# Designing a minibinder against a bacterial proteophosphoglycan

The target is a proteophosphoglycan from Gammaproteobacteria, possibly a single domain of it. Its site combines a largely nonpolar helical face with neighboring strands and loops, which carry both hydrophobic and charged side chains.

Target sequence: MDMVIARDGTWYHEGKPIRRPAMVQLFSSILLREDEEYFLVTPIEKVRIQVEDCPFLATQMEIYQTEGGQSIVFTTNTEEMVTVDSKHPIEVGSIGAENEPHPILHVRNGLNALINRAVFYRLVEAAEEIKLDGKGILGVWSEGSFFKLGQVE

Starting minibinder, 65 residues: MKMSFSEFYYKFRGDKKILREKLSENMDLEDLKEAFDQIIEFDDPDVLKIILEIYAEKKEKKKRR

Predicted starting complex, target first:
């Protein structure tokens, strides 16, 4: 099937964007990742699709103070809300020759969201530094766990 | 002449129960595969679900024979 999820989260079928959010949400609900390949799984068939980076894009972030401490919640372009915890970690990798940050959020079942650049900068602004083994680690607390965003010398 | 998926869709889209009945009565597994690809272009998630449900139902009945 000629289906592509672009880096910005837009779904294209035969080069045309799928415009209705409910259609994208339906397709996202049947999305499956196996290793580095992505499929739509239906009663009709298991169809391979292309994903340029991550299948989701985290476009909004809210930080809450709860009785259990801080909780960070992302909202994806597919309107899925994801609370950052040990099962839905933030991981910041590197991409390209310049080692630019590649921040991703685990949404479910190996499916990740790319954290939008503006949202990532806001996340970094909310970050704390802690010392671990003599090194400064920049990160955020959520649901009682600490998630590294980077290392401060 | 046998009516196509698009003809059923535009004729009966005002009543999803009737549309489901007509698709179920008139479309075999191969017809439903073609309808699945066509419905993406119509951008109608409710009818997409109907197509998938009918397909699964017909596929299950075929296995029991």
């Amino acid at each position: 099937m000629d289906m592509v999820i672009a880096r910005d989260g837009t779904w294209y079928h035969e080069g045309k964007p799928i415009r209705r959010p409910a259609m994208v949400q339906l397709f996202s609900s049947i999305l499956l990742r196996e290793d580095e390949e992505y499929f739509l799984v239906t009663p009709i068939e298991k169809v391979r699709i292309q994903v340029e980076d991550c299948p989701f894009l985290a476009t909004q972030m809210e930080i809450y103070q709860t009785e259990g401490g801080q909780s960070i919640v992302f909202t994806t372009n597919t309107e899925e809300m994801v609370t950052v915890d040990s099962k839905h970690p933030i991981e910041v990798g590197s991409i390209g020759a310049e080692n630019e940050p590649h921040p991703i959020l685990h949404v479910r079942n190996g499916l990740n969201a790319l954290i939008n650049r503006a949202v990532f900068y806001r996340l970094v602004e909310a970050a704390e530094e802690i010392k671990l083994d003599g090194k400064g680690i920049l990160g955020v607390w959520s649901e009682g766990s600490f998630f590294k965003l980077g290392q401060v010398e | 002449m046998k009516m196509s998926f698009s003809e059923f869709y535009y004729k009966f889209r005002g009543d999803k129960k009737i549309l489901r009945e007509k698709l179920s009565e008139n479309m075999d597994l191969e017809d439903l595969k073609e309808a699945f690809d066509q419905i993406i272009e119509f951008d109608d998630p409710d009818v997409l679900k109907i197509i998938l449900e009918i397909y699964a139902e017909k596929k299950e009945k075929k296995k029991r024979r």

Every structure and binding outcome here is computed, and none has been measured.

The binder initially meets the target through its third and fourth helices and the loop between them. Each variant is made from the parent, the best design so far. Mutations always refer to the binder, and target residues are marked as such.

## F36→N + A56→E

What happens when two nonpolar contact residues turn polar?

Result: Predicted affinity is lower. The parent's F36 lies against target M1, T42 and I44, and its A56 against target P43. Polar replacements probably suit these surfaces poorly, although the variant has no reliable pose to confirm it.

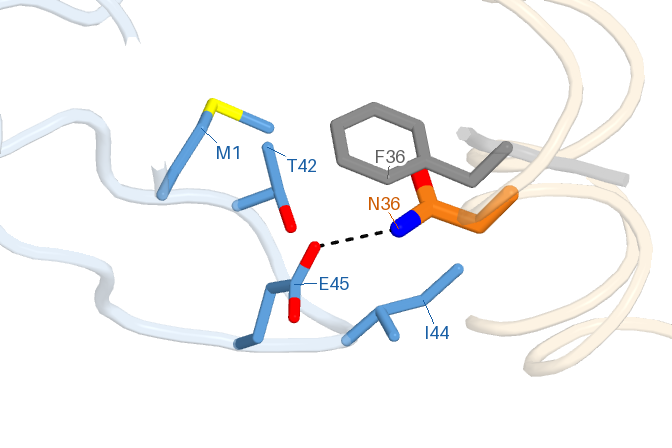
F36→N beside target M1, T42, I44 and E45, with the old side chain gray, the new one orange and target residues blue. Only one of the repeated predictions is pictured each time, with dashes for its possible hydrogen bonds; only those that persist from model to model count as bonds in the text.

## I40→M + D43→F

How do a flexible methionine in helix 3 and a ring in the loop fare?

Result: The pair is predicted to weaken binding. In the parent, I40 touches target M1, H13 and F27, while binder D43 hydrogen-bonds with target R20. The new contacts are uncertain, but phenylalanine cannot reproduce aspartate's side-chain bond to the target backbone.

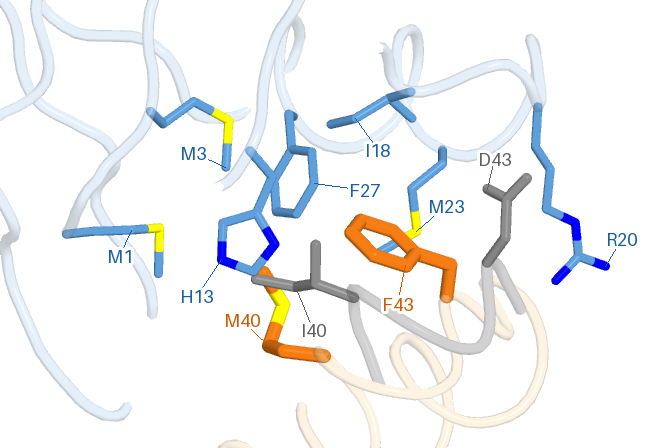
I40→M + D43→F with target M1, H13, R20 and F27.

## I40→L + A56→I

What if both positions stay aliphatic but change shape?

Result: The variant comes out far behind in the prediction and cannot be placed confidently. Shifted branching near target F27, or added bulk against target P43, may spoil the fit despite the conserved hydrophobicity.

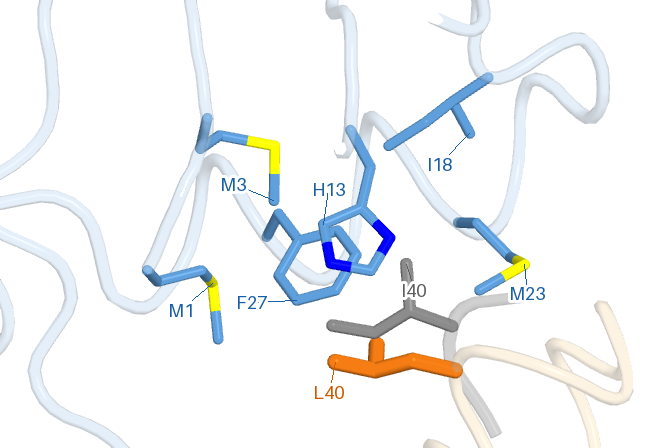
I40→L among target M1, H13, M23 and F27.

## D37→E + A56→L

What comes of a longer acid in helix 3 and a leucine in helix 4?

Result: Predicted affinity is much lower, with no dependable bound structure. Binder D37 only grazes target M1 and H13 in the parent. Leucine crowding target P43 is one possible cause, but neither mutation is tested alone.

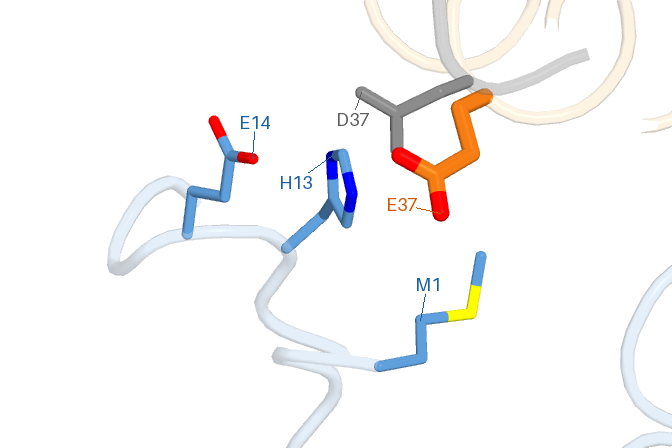
D37→E near target M1, H13 and E14.

## K33→V + P45→V

How does the interface respond to a valine in each contacting helix?

Result: The change is predicted to be harmful. The parent rests K33 on target I44 and its P45 on target A22 and M23. Branched valine may fit these helical positions poorly, though its placement is unresolved.

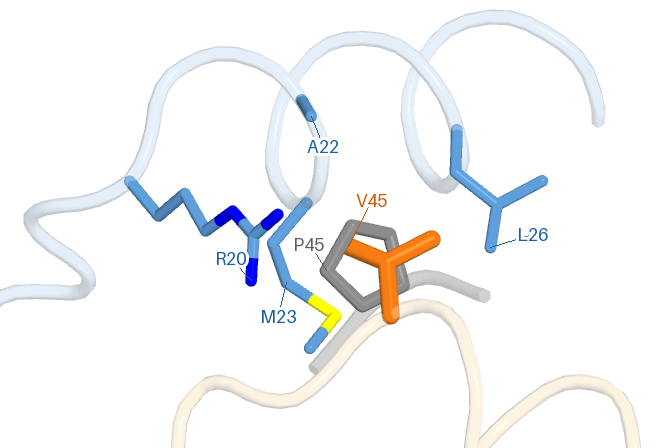
P45→V facing target R20, A22, M23 and L26.

## D37→Q + D43→L

What follows when two aspartates give way to neutral residues?

Result: This variant falls behind in the prediction. Its pose is uncertain, but leucine lacks the carboxylate that binder D43 offers to the backbone of target R20, a plausible cost.

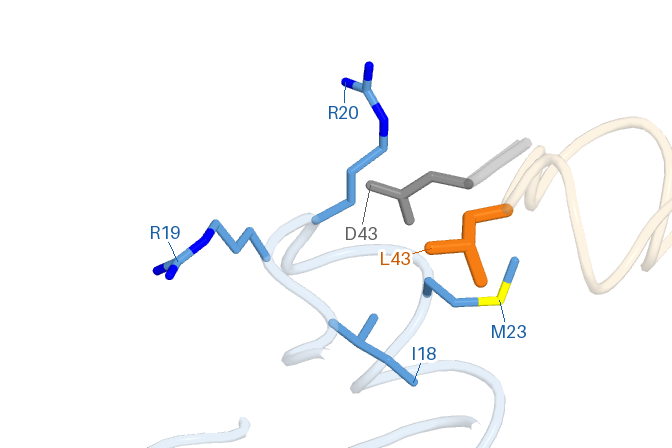
D43→L beside target I18, R19, R20 and M23.

## I40→E + L48→R

What do opposite charges do at the center of the interface?

Result: They are predicted to be severely damaging. The parent's I40 and L48 both touch target F27, and the leucine also meets target M23 and L26. No trustworthy pose emerges, but burying charges on this oily patch would probably be costly.

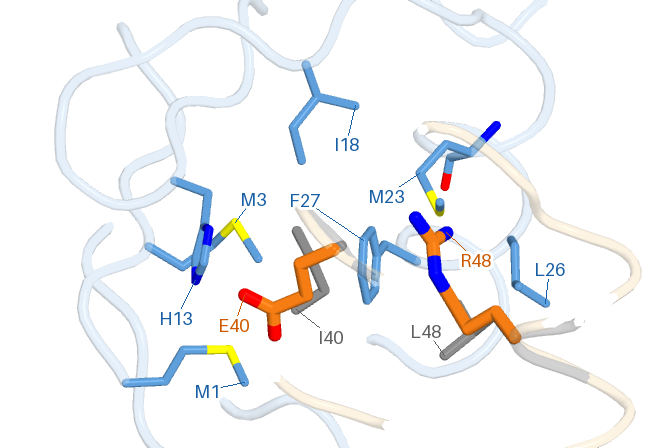
I40→E + L48→R laid onto the parent's pose, near target H13, M23, L26 and F27.

## I40→M + A56→L

How does methionine fare when paired with leucine?

Result: Binding is predicted to weaken. The mutations replace residues lying against target M1, H13, F27 and P43. With the variant's geometry unsettled, the contacts cannot say which is responsible.

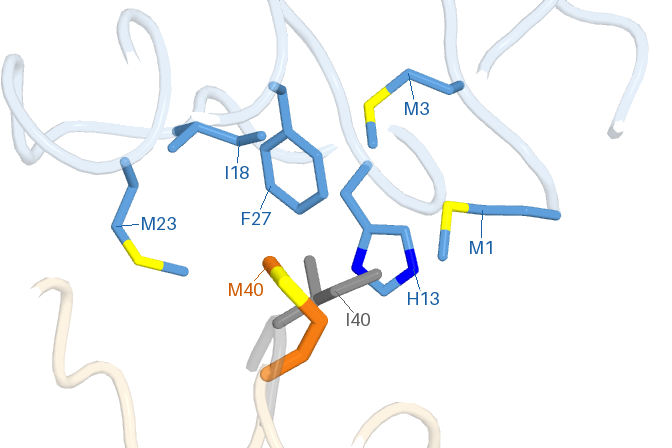
I40→M with target M1, H13, I18 and F27.

## K33→Y + P45→V

What if tyrosine accompanies the valine at binder position 45?

Result: Predicted affinity is far lower, and the docking is unreliable. The drop exceeds that of K33→V + P45→V, suggesting that, in this background, a ring suits the position beside target I44 less than valine does.

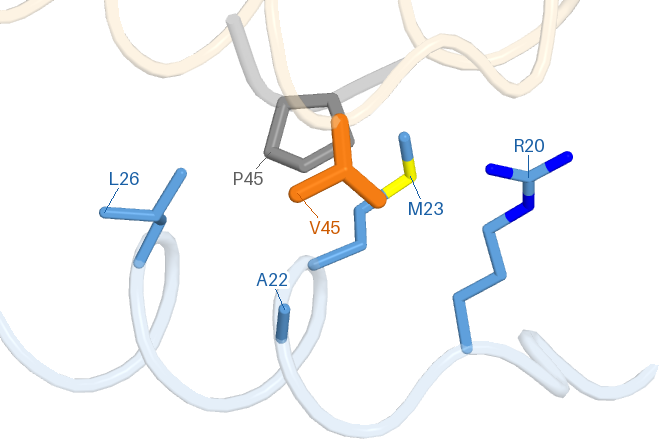
P45→V next to target R20, A22, M23 and L26.

## D37→T + D43→Y

How do hydroxyl-bearing side chains compare with the aspartates?

Result: They come out behind in the prediction, without a clear binding mode. Tyrosine can hydrogen-bond, but its long, rigid side chain may be unable to meet the backbone of target R20 as aspartate does.

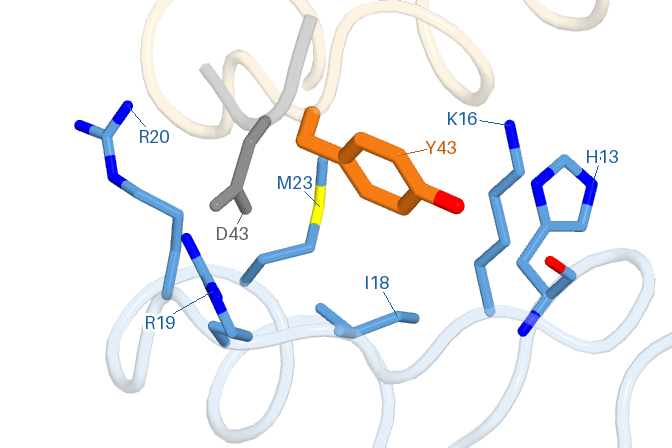
D43→Y near target K16, I18, R19 and R20.

## I40→S + A56→V

What happens when one contact residue shrinks and turns polar while another grows?

Result: The combination is predicted to weaken binding sharply. Serine probably gives up packing on target M1, H13 and F27, and valine may crowd target P43. The modelled complex is too uncertain to check either idea.

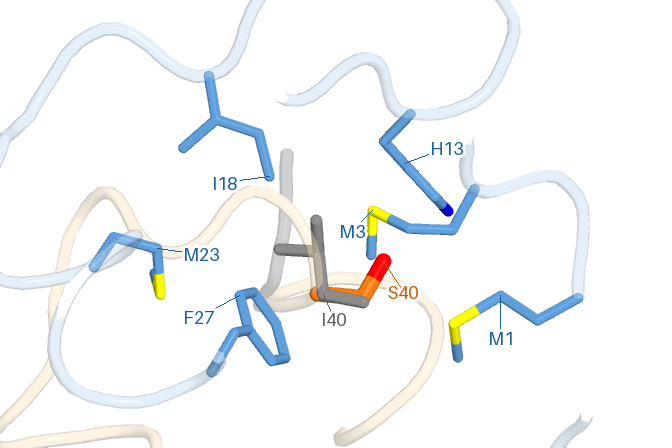
I40→S laid onto the parent's pose, near target M1, H13 and F27.

## Y10→E + D37→L

What is the effect of adding an acid to helix 1 and removing one from helix 3?

Result: The pair is predicted to be harmless, with no real gain, so the parent stays. Binder position 10 has no consistent target contact before or after, and leucine at 37 only brushes target M1 and H13, as aspartate does.

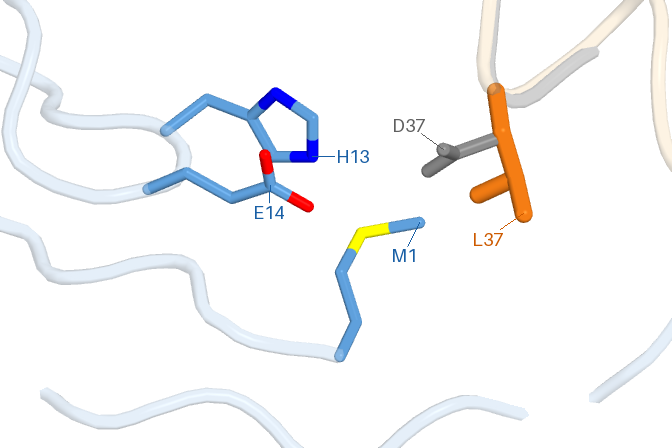
D37→L beside target M1, H13 and E14.

## D37→E + L48→G

What about a longer peripheral acid together with glycine in helix 4?

Result: Predicted affinity is lower, and the binder's position is unclear. Glycine removes the side chain covering target M23, L26 and F27, and may also loosen the helix.

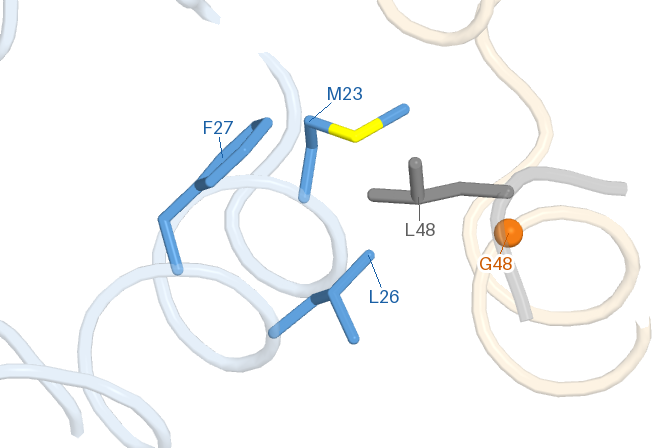
L48→G opposite target M23, L26 and F27.

## D44→E + L52→A

How do a longer loop acid and a smaller helix 4 residue fare?

Result: These mutations are predicted to be damaging. The parent's D44 scarcely reaches target R20 and M23, whereas its L52 sits on target P43 and I44. Lost leucine packing seems the likelier cause, though no firm pose shows it.

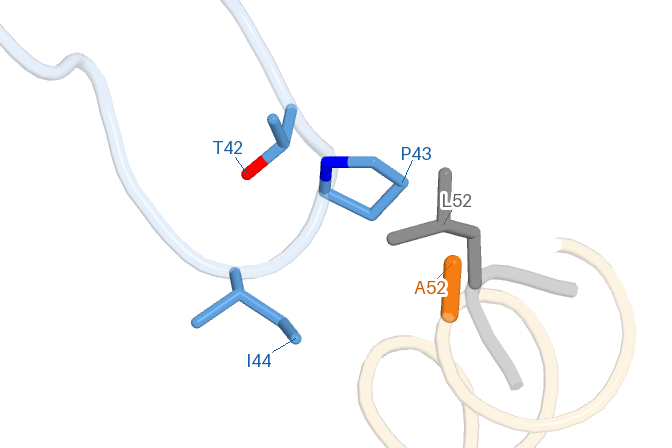
L52→A with target T42, P43 and I44.

## L32→A + P45→I

What if a marginal leucine is trimmed and proline becomes isoleucine?

Result: The prediction puts this variant far behind, with no convincing placement. Binder L32 only skims target I44 in the parent. Like valine, isoleucine at 45 may sit awkwardly against target A22 and M23, although losing the leucine could also affect the binder's fold.

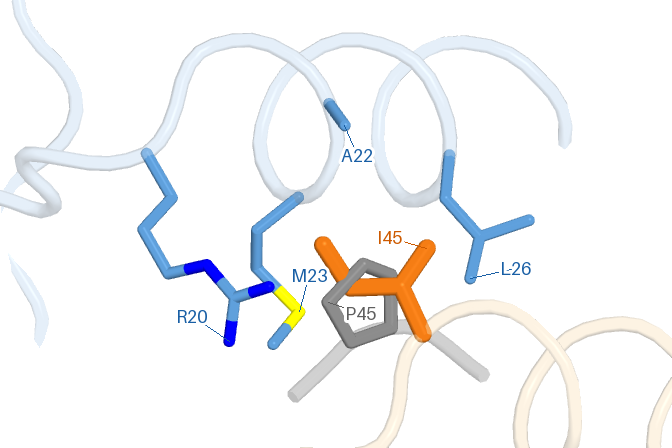
P45→I facing target R20, A22, M23 and L26.

## P45→A + L52→W

What do a small residue and a large aromatic do together in helix 4?

Result: Predicted affinity is much higher, and this variant becomes the parent. Where leucine meets target P43 and I44, tryptophan keeps both and adds target L26, F27, I30 and T42, spanning helix and loop. Binder A45 retains target A22 and M23 and also reaches L26.

Elsewhere, binder D43 gains a hydrogen bond to the backbone of target R19, while binder A56 leaves target P43. The broad indole ring plausibly drives the gain by covering more nonpolar surface, but its effect cannot be separated from alanine's.

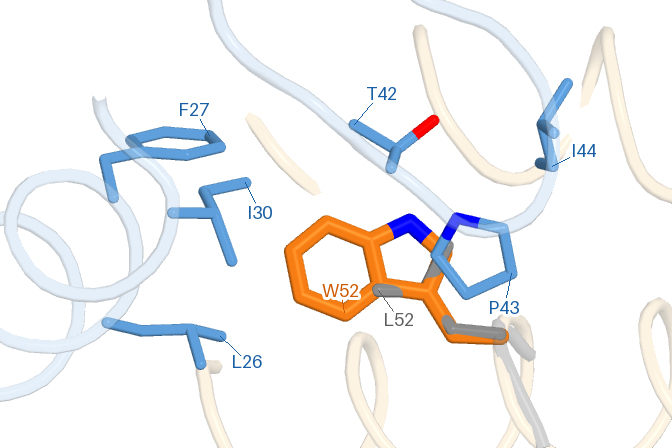
L52→W among target L26, F27, I30, T42, P43 and I44.

## F36→H + D44→E

How does this parent respond to a polar ring and a longer loop acid?

Result: Binding is predicted to weaken, so neither mutation is kept. Histidine retains target T42 and I44 and hydrogen-bonds to target E45, but loses target M1. Either acid at binder position 44 merely grazes target M23.

Binder I40 also loses target M1. Binder E41 loses its hydrogen bond to target H13, though it escapes the like charge of target E14, and binder A56 regains target P43. The losses around target M1 and H13 seem to outweigh the gains.

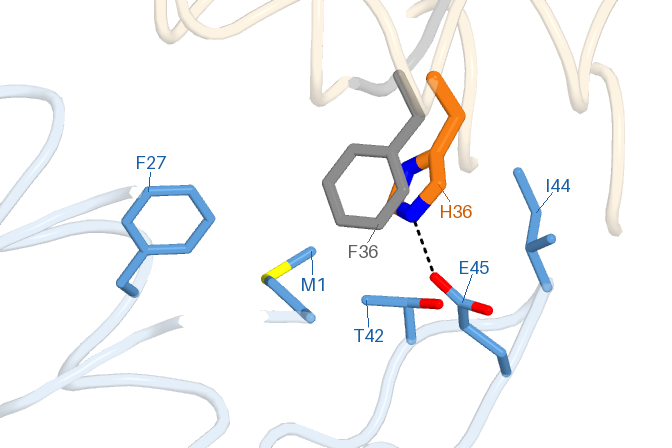
F36→H with target M1, F27, T42, I44 and E45.

## I40→V + D43→E

What happens with one carbon fewer at binder position 40 and one more at 43?

Result: The variant comes out ahead in the prediction and becomes the parent. Valine keeps target H13 and F27 but releases M1. Glutamate preserves the hydrogen bonds to the backbone of target R19 and R20, and extends the packing from target R20 to I18 and R19. Its longer reach may explain the gain, though valine could contribute.

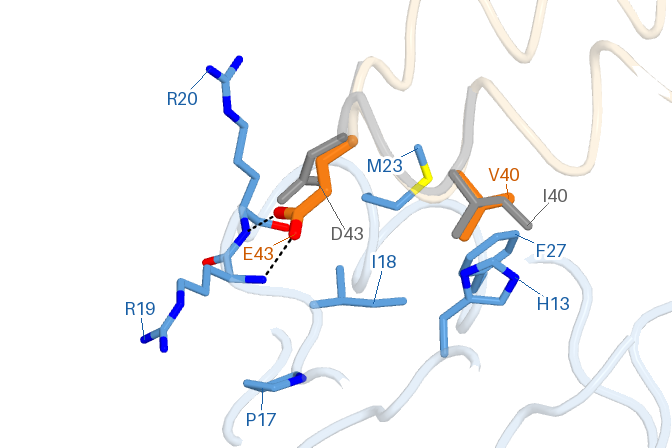
I40→V + D43→E near target H13, I18, R19, R20 and F27.

## The design with I40→V + D43→E + P45→A + L52→W

The best design overall carries these four mutations. Its predicted affinity is far higher than the starting design's, and its interface is modelled confidently.

Final sequence: MKMSFSEFYYKFRGDKKILREKLSENMDLEDLKEAFDQIVEFEDADVLKIIWEIYAEKKEKKKRR

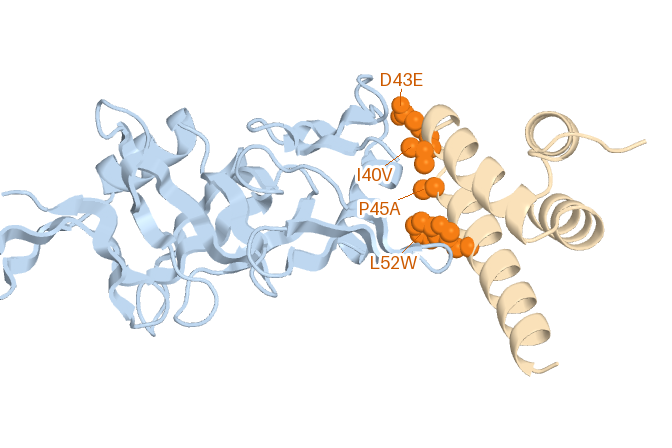
The final complex, with the target pale blue, the binder pale orange and the side chains changed from the start as orange spheres.

## What this target wants from a binder

The predictions favor broad hydrophobic coverage. Binder W52 bridges target L26, F27 and I30 to the target's P43 and I44, while binder L48 and V40 share target F27. Binder F36 supplies a nonpolar ring against target M1, T42 and I44, and binder K33, K49 and Y55 add flanking contacts. At binder position 45, a compact residue such as alanine appears to suit the target helix.

On the polar side, the models favor an acid at binder position 43 that can reach the backbone of target R19 and R20. In the final model, binder E41 also forms a salt bridge with target K16.

The predictions disfavor variants with polar residues at binder positions 36 or 40, arginine or glycine at 48, alanine at 52, leucine or aromatics at 43, valine or isoleucine at 45, and larger residues at 56. Because all mutations come in pairs, these preferences remain inferences about individual positions.